Biochemist: The target is a UspA domain-containing protein from unclassified Chloroflexota, possibly just one domain of it.

Target sequence: MQVRRILVSLGGASVDADVIRTAVTLAKANKAEVTAIHVIEVRWNMALDAVLEAETERGEVLLDDAAKIASQSGLTIETELLQAREAAAAIIDTAREKKADLIVLGMPFRKRLGRVYVGRTVQNVYTGAPCAVLAYRQEELG

Starting binder, a 63-residue minibinder: QKKKYQFAFELEYDKNGKGYLYVFIRDKENGKIYLIEFYESESKEKAIKLLEKVLKKLRKEFQ

In silico complex, binder last:
Amino acid sequence: MQVRRILVSLGGASVDADVIRTAVTLAKANKAEVTAIHVIEVRWNMALDAVLEAETERGEVLLDDAAKIASQSGLTIETELLQAREAAAAIIDTAREKKADLIVLGMPFRKRLGRVYVGRTVQNVYTGAPCAVLAYRQEELG
Amino acid sequence: QKKKYQFAFELEYDKNGKGYLYVFIRDKENGKIYLIEFYESESKEKAIKLLEKVLKKLRKEFQ
Repeated sequence: MQVRRILVSLGGASVDADVIRTAVTLAKANKAEVTAIHVIEVRWNMALDAVLEAETERGEVLLDDAAKIASQSGLTIETELLQAREAAAAIIDTAREKKADLIVLGMPFRKRLGRVYVGRTVQNVYTGAPCAVLAYRQEELG
Repeated sequence: QKKKYQFAFELEYDKNGKGYLYVFIRDKENGKIYLIEFYESESKEKAIKLLEKVLKKLRKEFQ
């Protein structure tokens, strides 16, 4: 498969820096473009276009940090902050719009009763994506 | 002709810095995911190089 347009979804987790570094490394190796997004999930009891000041500020900082990491590796990336009811749907729709050929996202490090938890967003992106998906997971140092 | 399968990948790193690359195919019709290849590596850098090698191979075989 050819990798020309990478969409990176950053969820606000500790792994975000490694997720963007992985995407940038792949982009440089393939001369690919990178777009990084963060999706603010809007609860069903709020208007979709609600002004979520704290969430917006956190998302802007998150994406600015990602752009700085990419710039340190010599790559200028596009960033977008989105609001949606479901993050997976927004990721999938953006991948179609941007004609992404690879989606890169982090998988939270969580254990439930001795099993690794795969979040609903990751599951839904795997099933619904219009292109290949790469999930990144880092076990924490004990 | 539309492709029946789509690729998915997982990069996992353990606390000792070893990397694991999982290569899956997803059946677009029923949503089932199958593991088709698995690789171990000594570092994040080597795991990413393995992924690049796999991406090049899959480009040739499924295009």

Where does it sit?

Structural biologist: Its first strand pairs with the target strand running from A132 to Q138, while its helix lies against the target's N-terminus and the helix bearing D18 and L26. Every structure and binding outcome here is computed, with nothing measured.

Biochemist: Each step edits the best binder so far, the current lead. What about E10M, E12T, R26L and E52I?

Structural biologist: E10 and E12 form salt bridges with target R137, R26 hydrogen-bonds to the target backbone at Y126, T127 and A129, and E52 touches target L26, A29 and N30. The combination ranks worse. It has no reliable placement, and no single edit can be blamed.

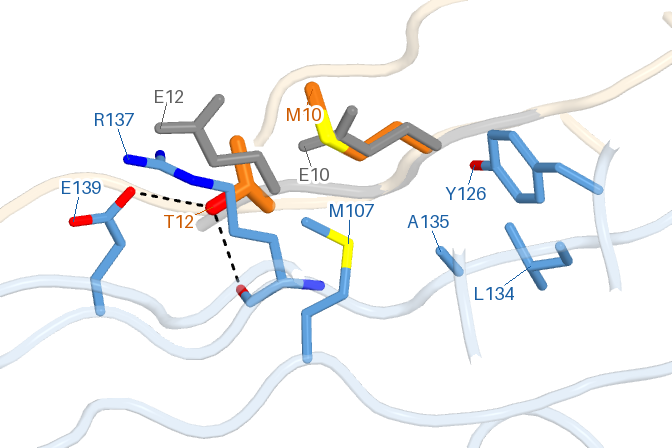
E10M and E12T near target M107 and R137, with old side chains gray, new ones orange and target residues blue. Dashes in these pictures mark polar contacts in a single prediction; the description keeps to bonds found in a majority of the models.

Biochemist: And R26E alone?

Structural biologist: Besides its three backbone partners, R26 has side-chain packing with target Y126 and T127. Predicted affinity decreases sharply. No dependable pose emerges, probably because glutamate cannot donate hydrogen bonds to backbone carbonyls as arginine can.

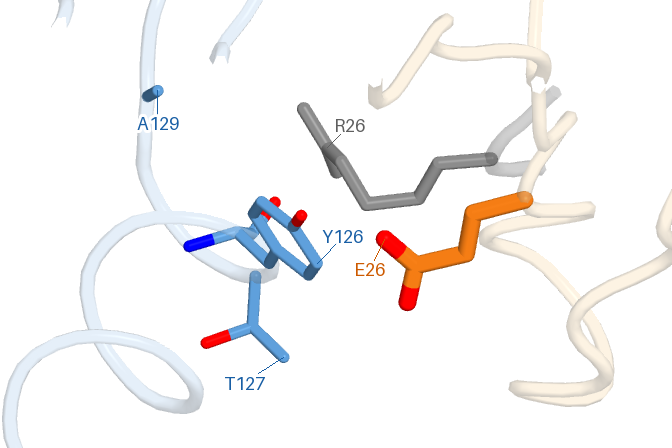
R26E beside target Y126, T127 and A129.

Biochemist: What does E12Q do?

Structural biologist: E12 lies against target R137 and pairs with its charge. The edit is predicted to weaken binding. Q12 keeps the packing, but the salt bridge goes, as do binder Y13's backbone bonds, suggesting that the charge helps secure this end of the strand.

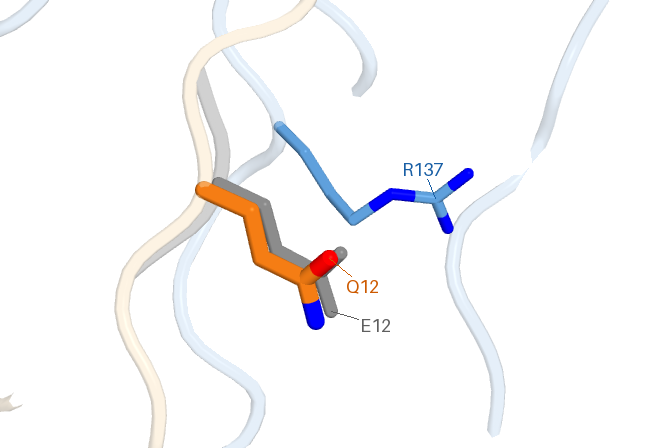
E12Q beside target R137.

Biochemist: How about F7L?

Structural biologist: F7 rests against target M1 and shares a backbone bond with target V133. The design ranks far worse. Its position becomes uncertain; leucine could make the same backbone bond, so the ring may matter for packing or for the binder's own fold.

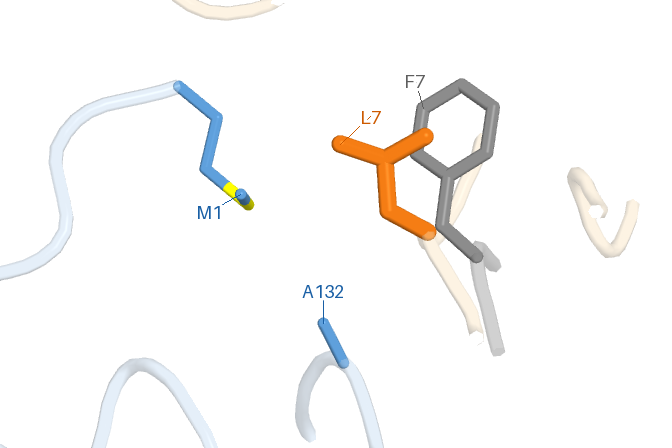
F7L near target M1 and A132.

Biochemist: Take Q6I, L11W, R26Q and K44Y together.

Structural biologist: Q6 bonds to the target backbone at P130 and C131, L11 touches target L134, R26 has its backbone bonds, and K44 engages target D18 and Y136. This set is predicted to be severely damaging. No convincing complex forms, with lost polar bonds and added bulk both possible causes.

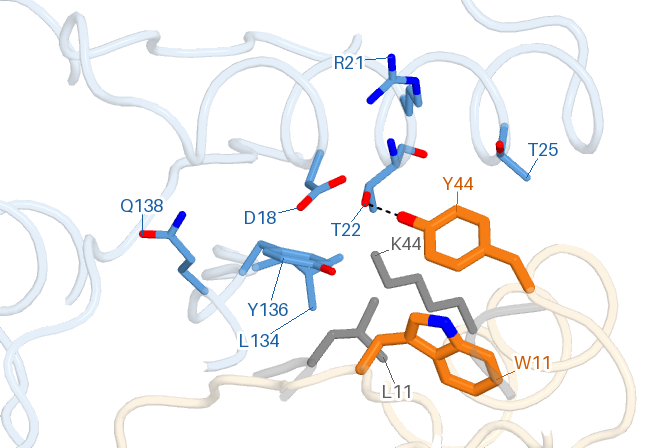
K44Y and L11W near target D18, L134 and Y136.

Biochemist: What about E10L by itself?

Structural biologist: E10 touches target M107 and forms a salt bridge with target R137. Predicted affinity increases greatly, making this the current lead. L10 sits against target M107 and A135, a nonpolar patch that likely suits leucine better than a carboxylate, while binder E12 remains to pair with the arginine.

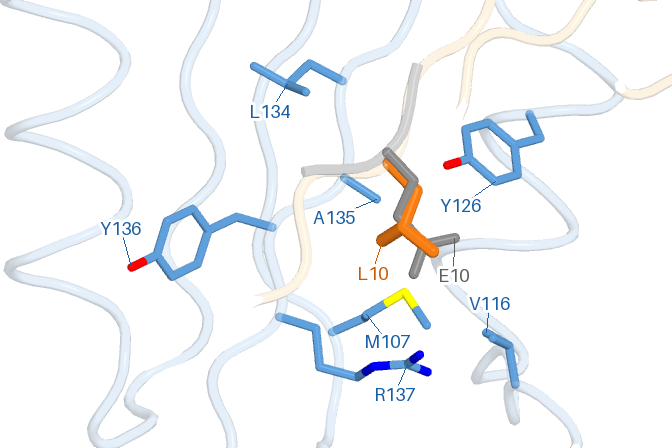
E10L among target M107, A135 and R137.

Biochemist: With L10 in place, what does E12K do?

Structural biologist: It reverses the charge partnering target R137. The variant ranks much worse. It finds no trustworthy pose, plausibly because lysine repels the arginine, which fits the cost of neutral glutamine there.

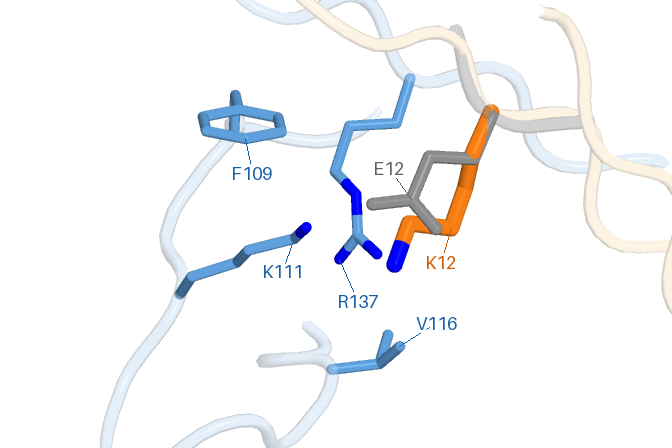
E12K, overlaid on the earlier design's pose, near target F109, K111 and R137.

Biochemist: And R59Q?

Structural biologist: R59, on the helix, touches target M1 and Q2. The edit is predicted to be tolerated, with little change, so the current lead stays. Q59 keeps both contacts, suggesting that the positive charge is dispensable.

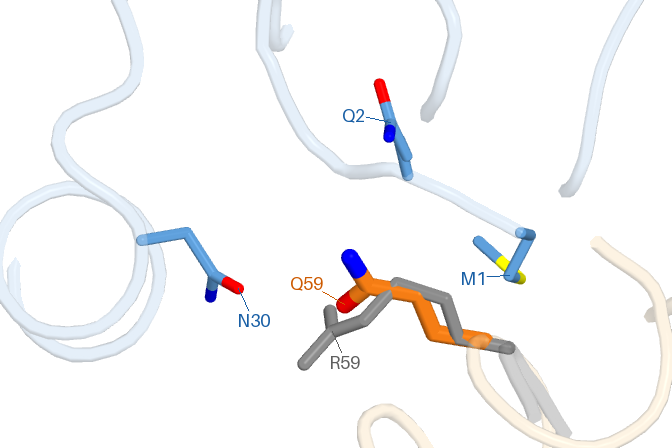
R59Q near target M1, Q2 and N30.

Biochemist: How do Q6I, R26F, K44I and L55M fare?

Structural biologist: Q6 bonds to target P130, R26 to its three backbone partners, and K44 to target D18 and Q138, while L55 touches target M1. The modelled interface deteriorates badly. No pose is credible; losing R26 is a recurring suspect, but is not isolated here.

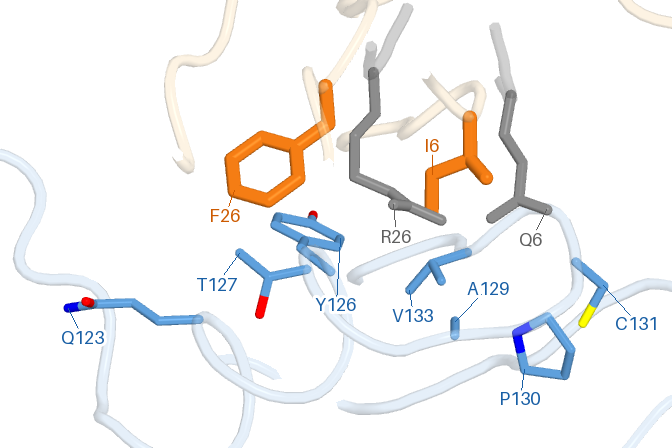
R26F and Q6I near target Y126, T127, P130 and C131.

Biochemist: Consider K2I, Y13V, L58I and R59E.

Structural biologist: K2 has no lasting target contact, Y13 lies on target Y136, L58 grazes target M1, and R59 touches target M1 and Q2. Together the edits rank better, and all four enter the current lead. V13 adds target Q138, I58 settles against target M1, E59 keeps arginine's contacts, and I2 makes no steady ones. Binder F7 loses its target contacts. Valine's liking for strands may help, though the credit cannot be divided.

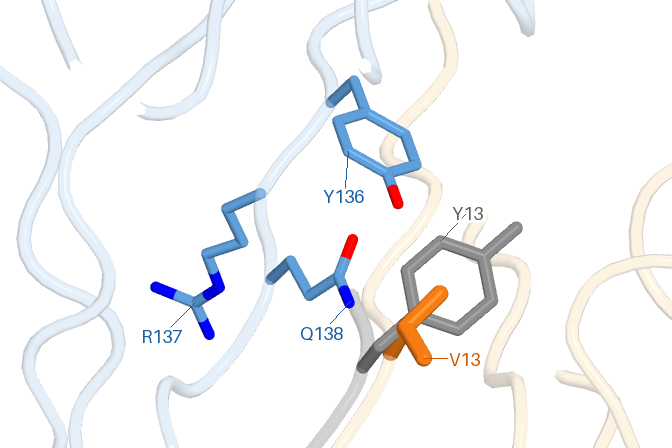
Y13V beside target Y136, R137 and Q138.

Biochemist: What happens with L55D?

Structural biologist: L55 packs against target M1 and shares a backbone bond with it. The edit is predicted to weaken binding greatly. The binder adopts a different pose, with D55 forming a salt bridge to target R137. Presumably a charge is unwelcome in the original nonpolar spot.

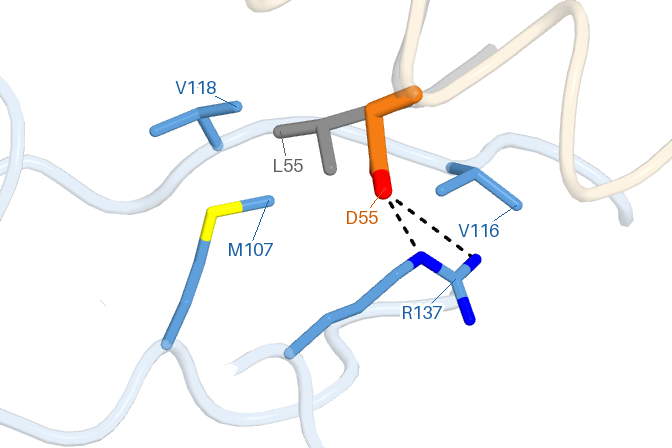
L55D near target M107, V116, V118 and R137, with the old binder overlaid on the new pose.

Biochemist: What about A8N, I33M, L55M and F62E?

Structural biologist: A8 and I33 touch target Y126, L55 touches target M1, and F62 has no consistent partner. The modelled interface improves, and the current lead takes all four. N8 adds hydrogen bonds to the target backbone at Y126 and V133, while M55 reaches beyond target M1 to V3 and L102. M33 stays on the tyrosine, and E62 only brushes target M1. The new bonds and wider packing could both contribute.

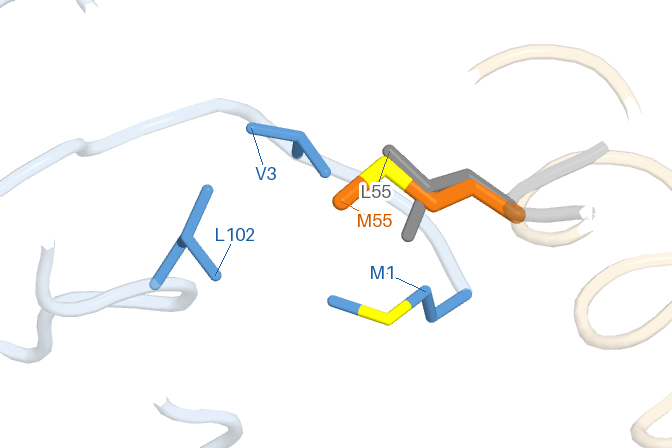
L55M among target M1, V3 and L102.

Biochemist: And Q6T, D14I, F24W and L51H?

Structural biologist: Q6 touches target C131 and A132, D14 and F24 skim target E139 and Y126 respectively, and L51 nestles against target L26 and L134. Predicted affinity decreases steeply. The binder cannot be placed reliably. Polar histidine against two leucines is a plausible cause, though the other edits may share the blame.

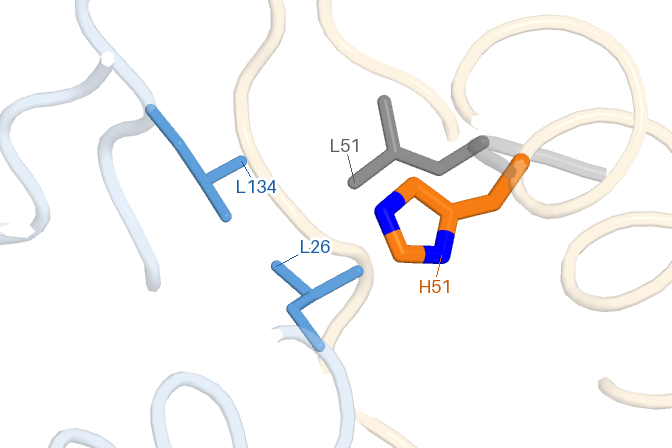
L51H, overlaid on the earlier design's pose, near target L26 and L134.

Biochemist: How about L10M, V13K, K44I and E52I?

Structural biologist: L10 touches target A135 and R137, V13 target Y136 and Q138, and E52 target L26, while K44 bonds to target D18, T22 and Y136. The design ranks about the same, so none is kept. M10 adds target M107 and I52 adds target A29, but K13 leaves target Y136 and I44 gives up lysine's polar bonds. Gains and losses may cancel.

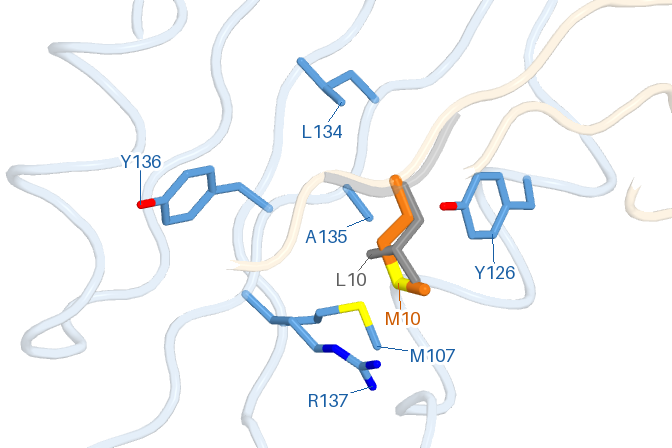
L10M among target M107, A135 and R137.

Biochemist: Take K15E, L51R, E52Q and E59D.

Structural biologist: K15 contacts target E139, L51 and E52 share target L26, and E59 touches target M1 and hydrogen-bonds to target Q2. The group is predicted to be highly damaging. No clear pose results. An acid beside target E139 and E140, or a charge at the leucine patch, could each explain it.

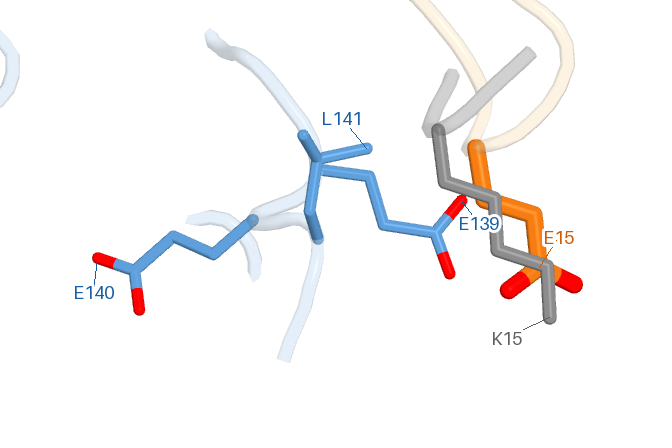
K15E, overlaid on the earlier design's pose, near target E139, E140 and L141.

Biochemist: What does E59Q do?

Structural biologist: E59 packs with target M1 and Q2, bonding to the latter. Predicted affinity is essentially unchanged, and the current lead stands. Q59 keeps the packing without the hydrogen bond, so that bond seems to matter little.

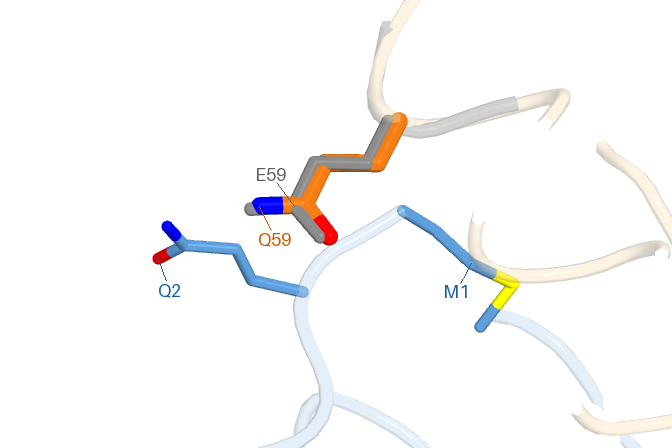
E59Q beside target M1 and Q2.

Biochemist: And V13L?

Structural biologist: V13 touches target Y136 and Q138, with backbone bonds to target R137 and E139. The ranking hardly moves, and valine stays. L13 loses the tyrosine contact but keeps the rest, suggesting that backbone pairing counts for more here than the exact side chain.

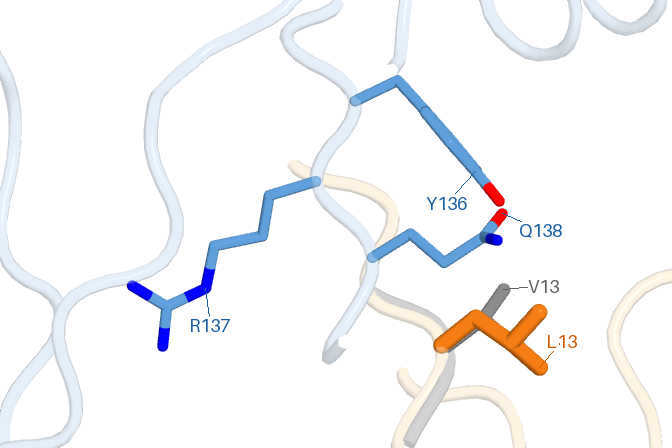
V13L beside target Y136, R137 and Q138.

Biochemist: Which design is best overall?

Structural biologist: The one carrying K2I, A8N, L10 from E10L, Y13V, I33M, L55M, L58I, R59E and F62E. It ranks far better than the start, with a confidently predicted interface.

Final binder: QIKKYQFNFLLEVDKNGKGYLYVFIRDKENGKMYLIEFYESESKEKAIKLLEKVMKKIEKEEQ

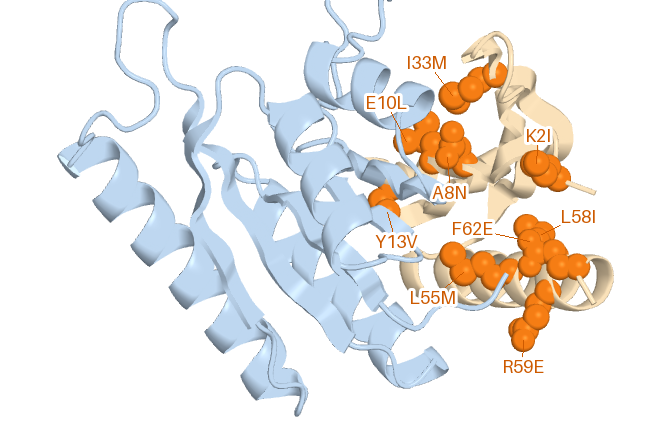
The final complex, with the target pale blue, the binder pale orange and side chains that differ from the start as orange spheres.

Biochemist: So what does this target want from a binder?

Structural biologist: The predictions favor a strand whose backbone, at binder positions 9, 11 and 13, pairs with the target from V133 to E139. Single edits support a nonpolar side chain at binder 10, facing target A135, an acid at binder 12 for target R137, arginine at binder 26 for the target backbone around T127, and phenylalanine at binder 7, at least in the starting design.

On the helix, they favor a nonpolar residue at binder 55 against target M1. Grouped edits more tentatively support methionine there, asparagine at binder 8, and leucine at binder 51 against target L26 and L134. Binder 13 and 59 accept several side chains, and the salt bridge from binder K44 to target D18 may be replaceable. The predictions argue against removing or reversing the charge at binder 12, replacing binder R26, and putting charges into the nonpolar patches.